Keep your eye on one tyrosine. It sits on a helix of the target, and the starting binder touched it from more positions than it touched any other residue. The target is a GIY-YIG domain-containing protein from Planctobacterium marinum, and GIY-YIG domains are best known from DNA-cutting enzymes. Structures and outcomes here were all computed by a structure prediction model, not measured, and real binding may differ.

The target sequence: MVAKTLMWFVYLLRVQQSQALYCGISNDLEARIASHRKGTGAKYLRNKPFELVWFMALEGRSLASKYEYQIKRLPKKEKERLVQNAPHPVHFDFSDQQ
The starting binder: MSEEEEARREYERLLEARYLAQLLLRISREDGDEEGEREAREAIREVDELLDEAQRRLREREERERWEAMRRRRRRQ

That tyrosine is Y67. The starting binder had two helices joined by a loop, and on helix 1 its L20, A21 and L24 packed against the target's Y67, while A17 made a backbone hydrogen bond to it. From helix 2, A43 reached Y67 as well. Around this greasy center lay charge. The binder's R13 paired with the target's E59, D33 with R73, and E46 with K66. One spot looked awkward: the binder's E10 sat close to E59, negative beside negative. Each variant was compared with the current lead, which at first was this starting design.

The first variant carried R13T, on helix 1, and it was predicted to destabilize the complex. R13 had packed on the target's M7 and A57, hydrogen-bonded to the backbone of A57, and formed a salt bridge with E59. T13 kept only the packing on A57. Threonine is shorter and uncharged, so the loss of the charge pair is a likely reason. The starting design stayed the current lead.

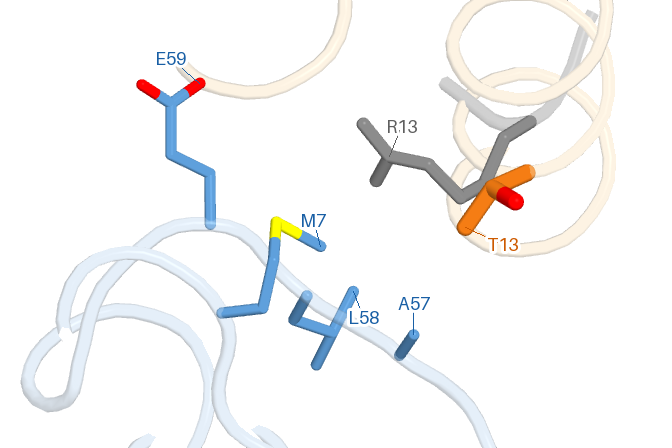
R13T beside target residues M7, A57, L58 and E59, with the old side chain in gray, the new one in orange and the target in blue. Each close-up shows one of several predicted models, with close polar atoms joined by dashes; the text goes by what most predictions agree on, which may be fewer bonds.

Next came a variant with two changes on helix 1, L14M and L24I. Predicted affinity decreased. Position 14 made only light contact with the target's E59 before and after. Position 24 changed more: L24 had packed on Y67, Q70, I71 and L74, and I24 held only Q70. R13 also lost its salt bridge with E59. Isoleucine is as greasy as leucine but differs in shape, which may be why the contacts shrank, though the two changes were not separated. The lead was unchanged.

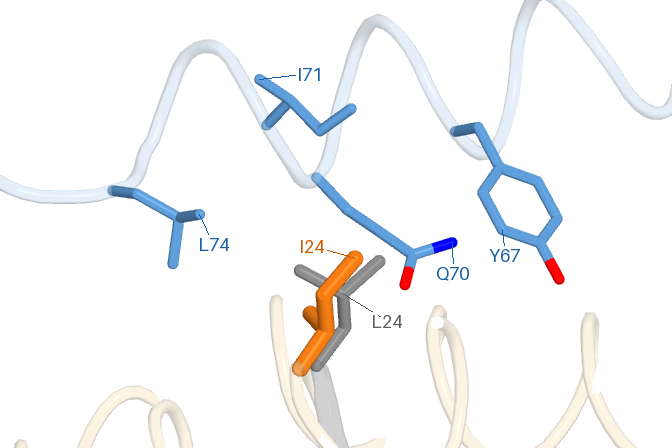
L24I beside target residues Y67, Q70, I71 and L74.

Position 14 came up again with L14I alone. This variant ranked higher, and L14I was carried forward into a new current lead. The contacts don't say why: the residue brushed the target's E59 lightly as leucine and just as lightly as isoleucine.

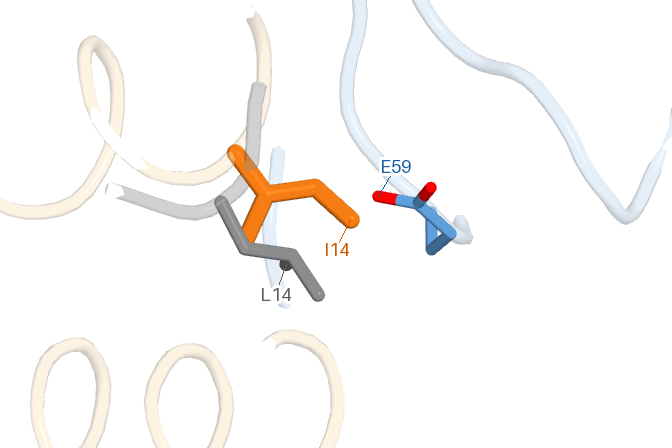
L14I beside target residue E59.

The following variant combined E10S and L25A on helix 1 with E39R on helix 2, and predicted affinity fell sharply. S10 no longer sat near the target's E59, which removed a like-charge clash but put nothing in its place. A25 lost a slight touch on Q70. R39 kept E39's packing on Y69 but lost Q70. Meanwhile R13 gave up both its hydrogen bond to the backbone of A57 and its salt bridge with E59. That lost charge pairing probably contributed, but with three changes at once the blame can't be divided. The lead stood.

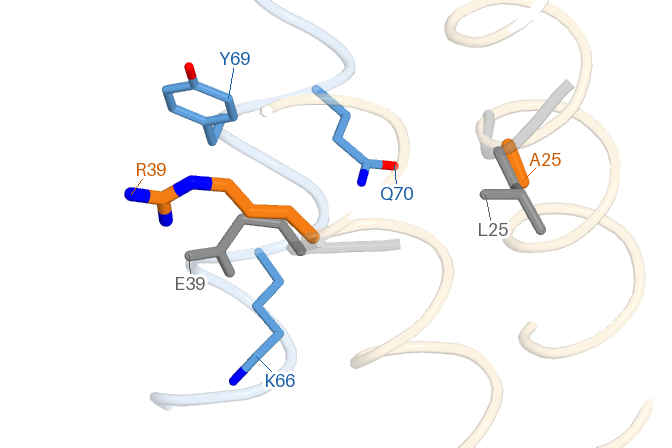
E39R and L25A beside target residues K66, Y69 and Q70.

Then E16A, a single change on helix 1, was predicted to be harmful. Position 16 grazed the target's M56 in both versions, so the direct contact explains little. Elsewhere, R13 picked up packing on M7 but lost its hydrogen bond to the backbone of A57, and A40 gained a backbone hydrogen bond to Q70. Those shifts pull in different directions, and the cause remains open. The current lead kept its E16.

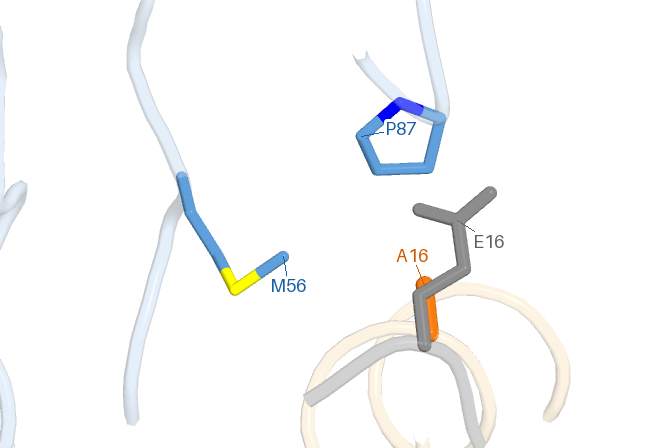
E16A beside target residues M56 and P87.

On helix 2, G36R was tried by itself, and it ranked far lower. G36 had lightly touched the target's Y69 and Q70. With arginine there, the model did not settle on a pose it could trust, so there are no dependable new contacts to read. Arginine is far bulkier than glycine and carries a positive charge, and either might have been hard to accommodate in that context. The lead kept its glycine.

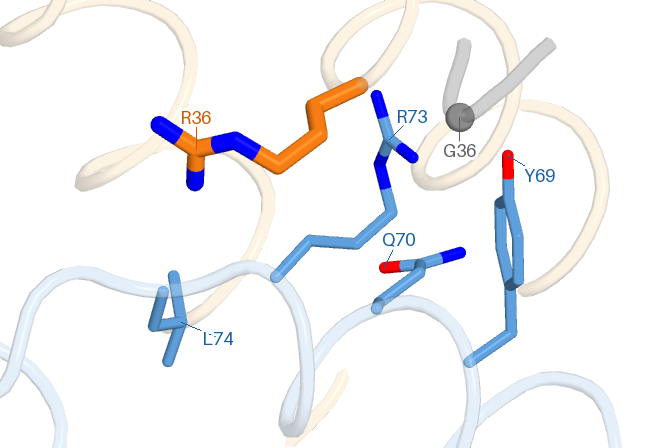
G36R beside target residues Y69, Q70, R73 and L74.

R57D, also on helix 2, reversed a charge well away from the target. Predicted affinity decreased. Neither R57 nor D57 made a steady contact with the target, yet the binder was modelled in a different pose. An effect within the binder itself is possible, but the contacts can't show it. The lead did not change.

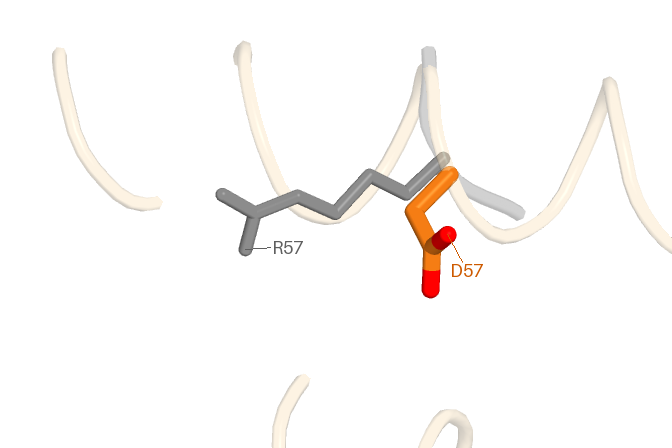
R57D, with the old binder laid onto the new pose and no target residue close enough to be drawn.

Back at the center of helix 1, L20I was predicted to destabilize the complex. L20 had packed on the target's W54, M56 and Y67; I20 kept M56 and Y67 but lost W54. R13 lost both its hydrogen bond to the backbone of A57 and its salt bridge with E59, and A43 lost K66. A new backbone hydrogen bond from A40 to Q70 evidently did not make up for this. As at position 24, isoleucine's different shape is a plausible reason. L20 stayed in the lead.

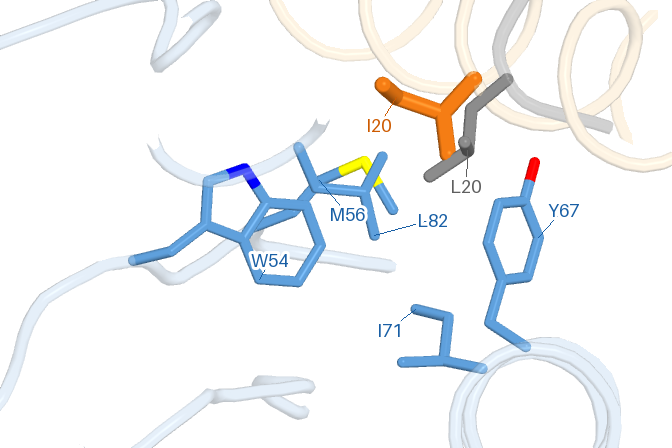
L20I beside target residues W54, M56, Y67, I71 and L82.

A triple variant followed, with L20H on helix 1 and E46D and V47Y on helix 2. It was predicted to be severely harmful, and no trustworthy pose came out of it. At stake were L20's packing on the target's W54, M56 and Y67, E46's packing on L63 and salt bridge with K66, and V47's packing on L63. Histidine is more polar than leucine, a poor match for a greasy contact, but the three changes were never tested apart here. None was kept.

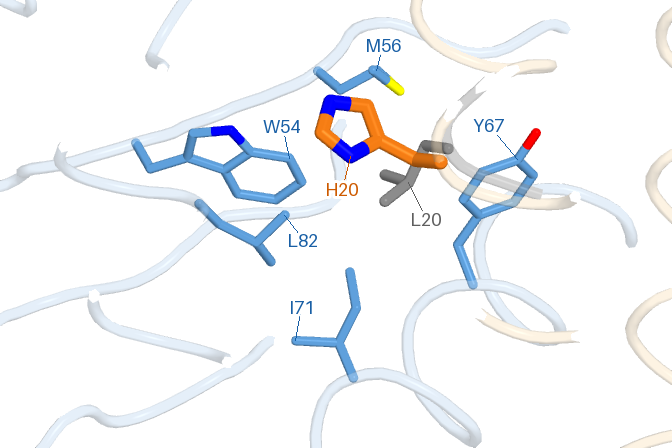
L20H beside target residues W54, M56, Y67, I71 and L82, with the variant laid onto the earlier design's pose.

L20A put a single, smaller side chain at the same spot, and the variant ranked far lower. Again the modelled pose could not be relied on, so no new contacts can be listed. What alanine had to replace was leucine's packing on W54, M56 and Y67. Its side chain is a lone methyl group, probably too small to cover those target residues. The current lead held.

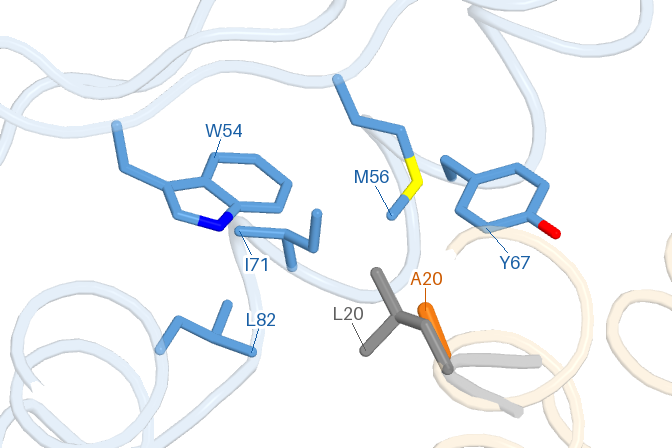
L20A beside target residues W54, M56, Y67, I71 and L82, with the variant laid onto the earlier design's pose.

Next, three changes on helix 2 went in together: G36R, A43L and A69G. Predicted affinity increased, and all three were carried into a new current lead. R36 now packed on the target's Y69 and R73 and made a backbone hydrogen bond to Q70. L43 kept K66 and added Y67, as a larger greasy side chain might. Position 69 touched nothing before or after. Some contacts were lost, among them R13's hydrogen bond to the backbone of A57. Remember that G36R alone had scored badly in this same background. One or both of its partners must have altered the outcome, but which one is unknown.

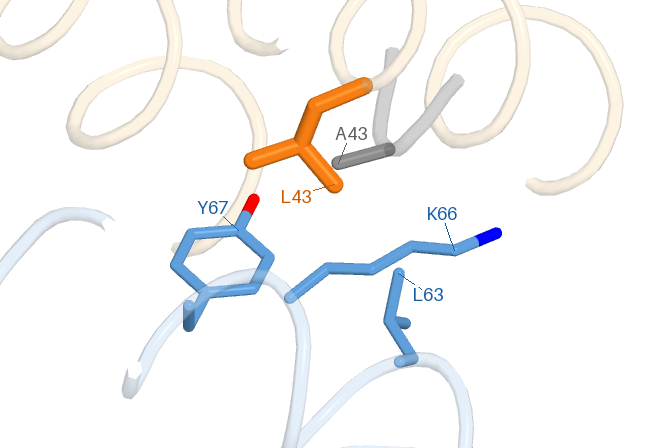
A43L beside target residues L63, K66 and Y67.

The next variant paired E10R with L24F, both on helix 1. It was predicted to stabilize the complex, and both changes joined the current lead. R10 packed on the target's E59 and formed a salt bridge with it, so a like-charge clash became an attraction. F24 held Y67, Q70 and L74, and added I71. Nearby, L20 gained L82 and I27 gained P75. Opposite charge at one position and a large aromatic ring at the other both suit their surroundings, but the pair can't be split into shares.

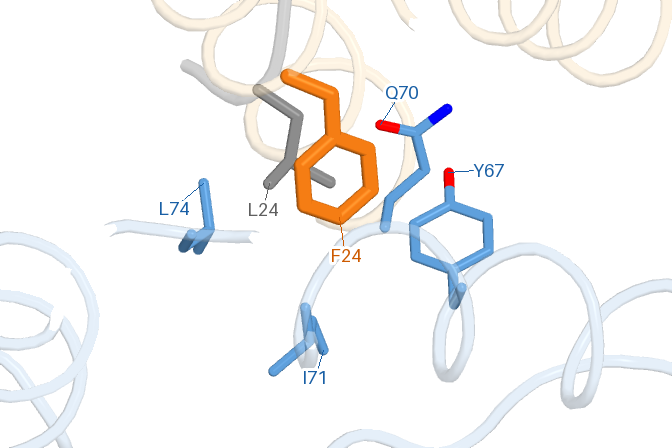
L24F beside target residues Y67, Q70, I71 and L74.

Then L20Y and A21S, neighbors on helix 1, were changed together. The variant was predicted to be harmless, ranking about level with the lead, which stayed in place. Y20 kept W54, M56 and L82 and added a hydrogen bond to W54, but lost its packing on the target's Y67. S21 touched Y67 as faintly as A21 had. E16 gained packing on P87 and a hydrogen bond to H88, while E30 came near the like-charged E78 and I27 lost P75. Gains and losses may simply have canceled.

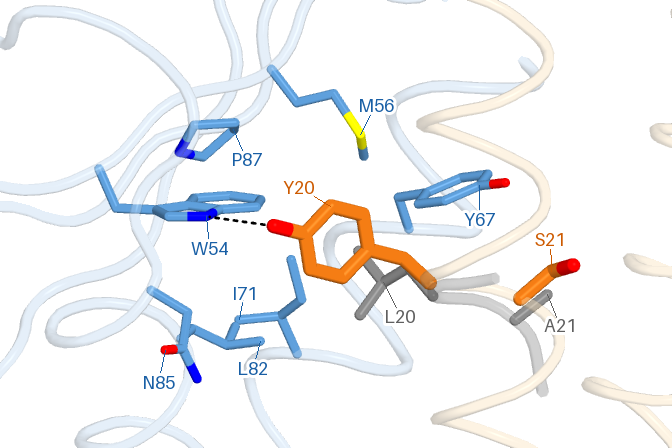
L20Y and A21S beside target residues W54, M56, Y67, I71, L82, N85 and P87.

F24Y on helix 1 and R36K on helix 2 made up another pair, and predicted affinity fell steeply. Y24 kept the target's Q70 and L74 but lost Y67 and I71. K36 lost Y69 and was left beside R73, positive next to positive. E39 did gain a salt bridge with R73, yet I27 lost both L74 and P75. Tyrosine's extra hydroxyl is polar, which may not suit this greasy patch. The lead kept F24 and R36.

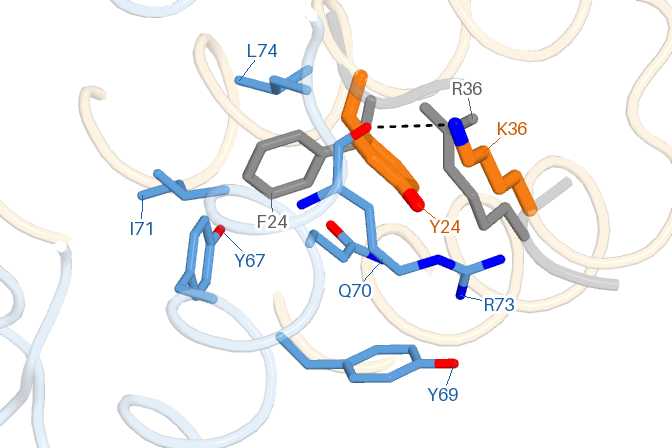
F24Y and R36K beside target residues Y67, Y69, Q70, I71, R73 and L74.

F24Y appeared again, this time with I14V, and was once more part of a variant predicted to be strongly destabilizing. V14 brushed E59 just as I14 had. Y24 again held Q70 and L74 and lost Y67 and I71, while I27 lost P75. The repeated pattern points toward the tyrosine, though it was never tried alone. Neither change was kept.

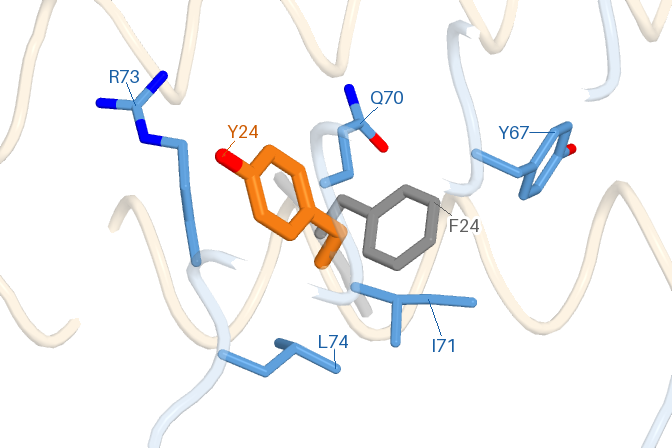
F24Y beside target residues Y67, Q70, I71, R73 and L74.

Another helix 1 variant joined R9D, R13Y and I27L, and it ranked lower. Position 9 had no steady contact in either form. Y13 packed on the target's M7, A57 and E59 and hydrogen-bonded to E59, but the salt bridge was gone. L27 kept E78 and lost L74 and P75. A neutral tyrosine may not make up for arginine's charge beside E59, though the three changes leave that unproven. The lead was not replaced.

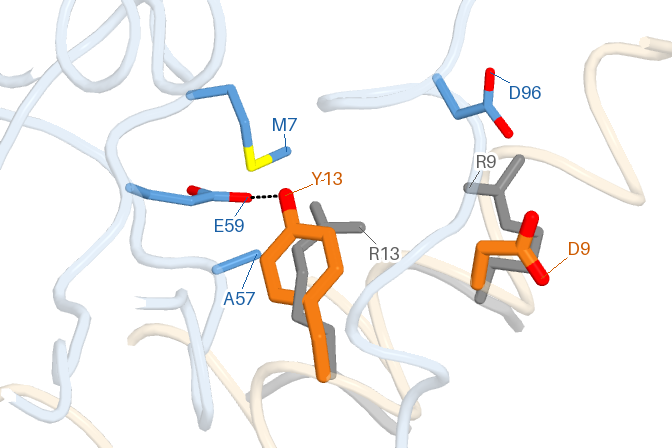
R13Y and R9D beside target residues M7, A57, E59 and D96.

So the best design overall was the lead set by E10R and L24F, which also carried L14I, G36R, A43L and A69G. It ranked far higher than the starting binder, with a confidently predicted interface.

The final binder: MSEEEEARRRYERILEARYLAQLFLRISREDGDEEREREARELIREVDELLDEAQRRLREREERERWEGMRRRRRRQ

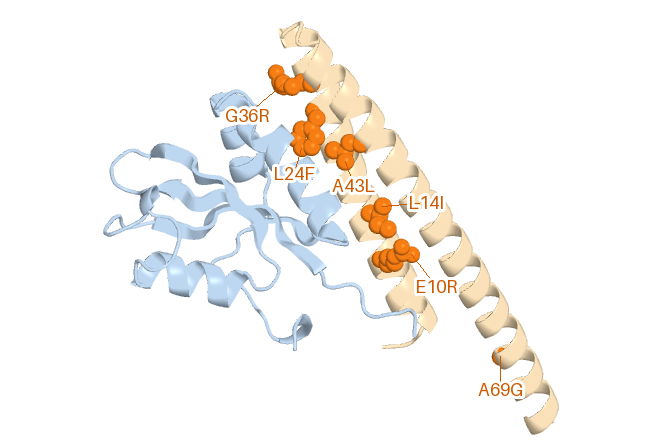
The whole final complex, with the target in pale blue, the binder in pale orange and the side chains that differ from the start as orange spheres.

What, then, did this target seem to want? The predictions favor a large, greasy ridge on helix 1, laid against Y67 and its neighbors. Position 20 favored leucine. Isoleucine ranked lower and alanine far lower, while tyrosine, tried alongside A21S, came out level. Position 24 favored phenylalanine, spanning Y67, Q70, I71 and L74; isoleucine and tyrosine sat only in variants that lost ground, always with company. Position 27 packed on L74, P75 and E78 as isoleucine.

Beside that ridge, E59 favored positive charge. R13 outranked threonine, and R10 arrived with a gain, though shared with F24. On helix 2, L43 against Y67 and K66 and R36 against Y69 and R73 belong to a winning set, but R36 alone did badly, so it is best treated as dependent on its partners. E46 supplied the negative charge for K66.

The predictions advise against shrinking position 20, putting a negative residue next to E59, or adding a hydroxyl at position 24. They also advise care with residues that seem idle: E16 and R57 barely met the target or missed it, and changing either one still lowered the predicted ranking.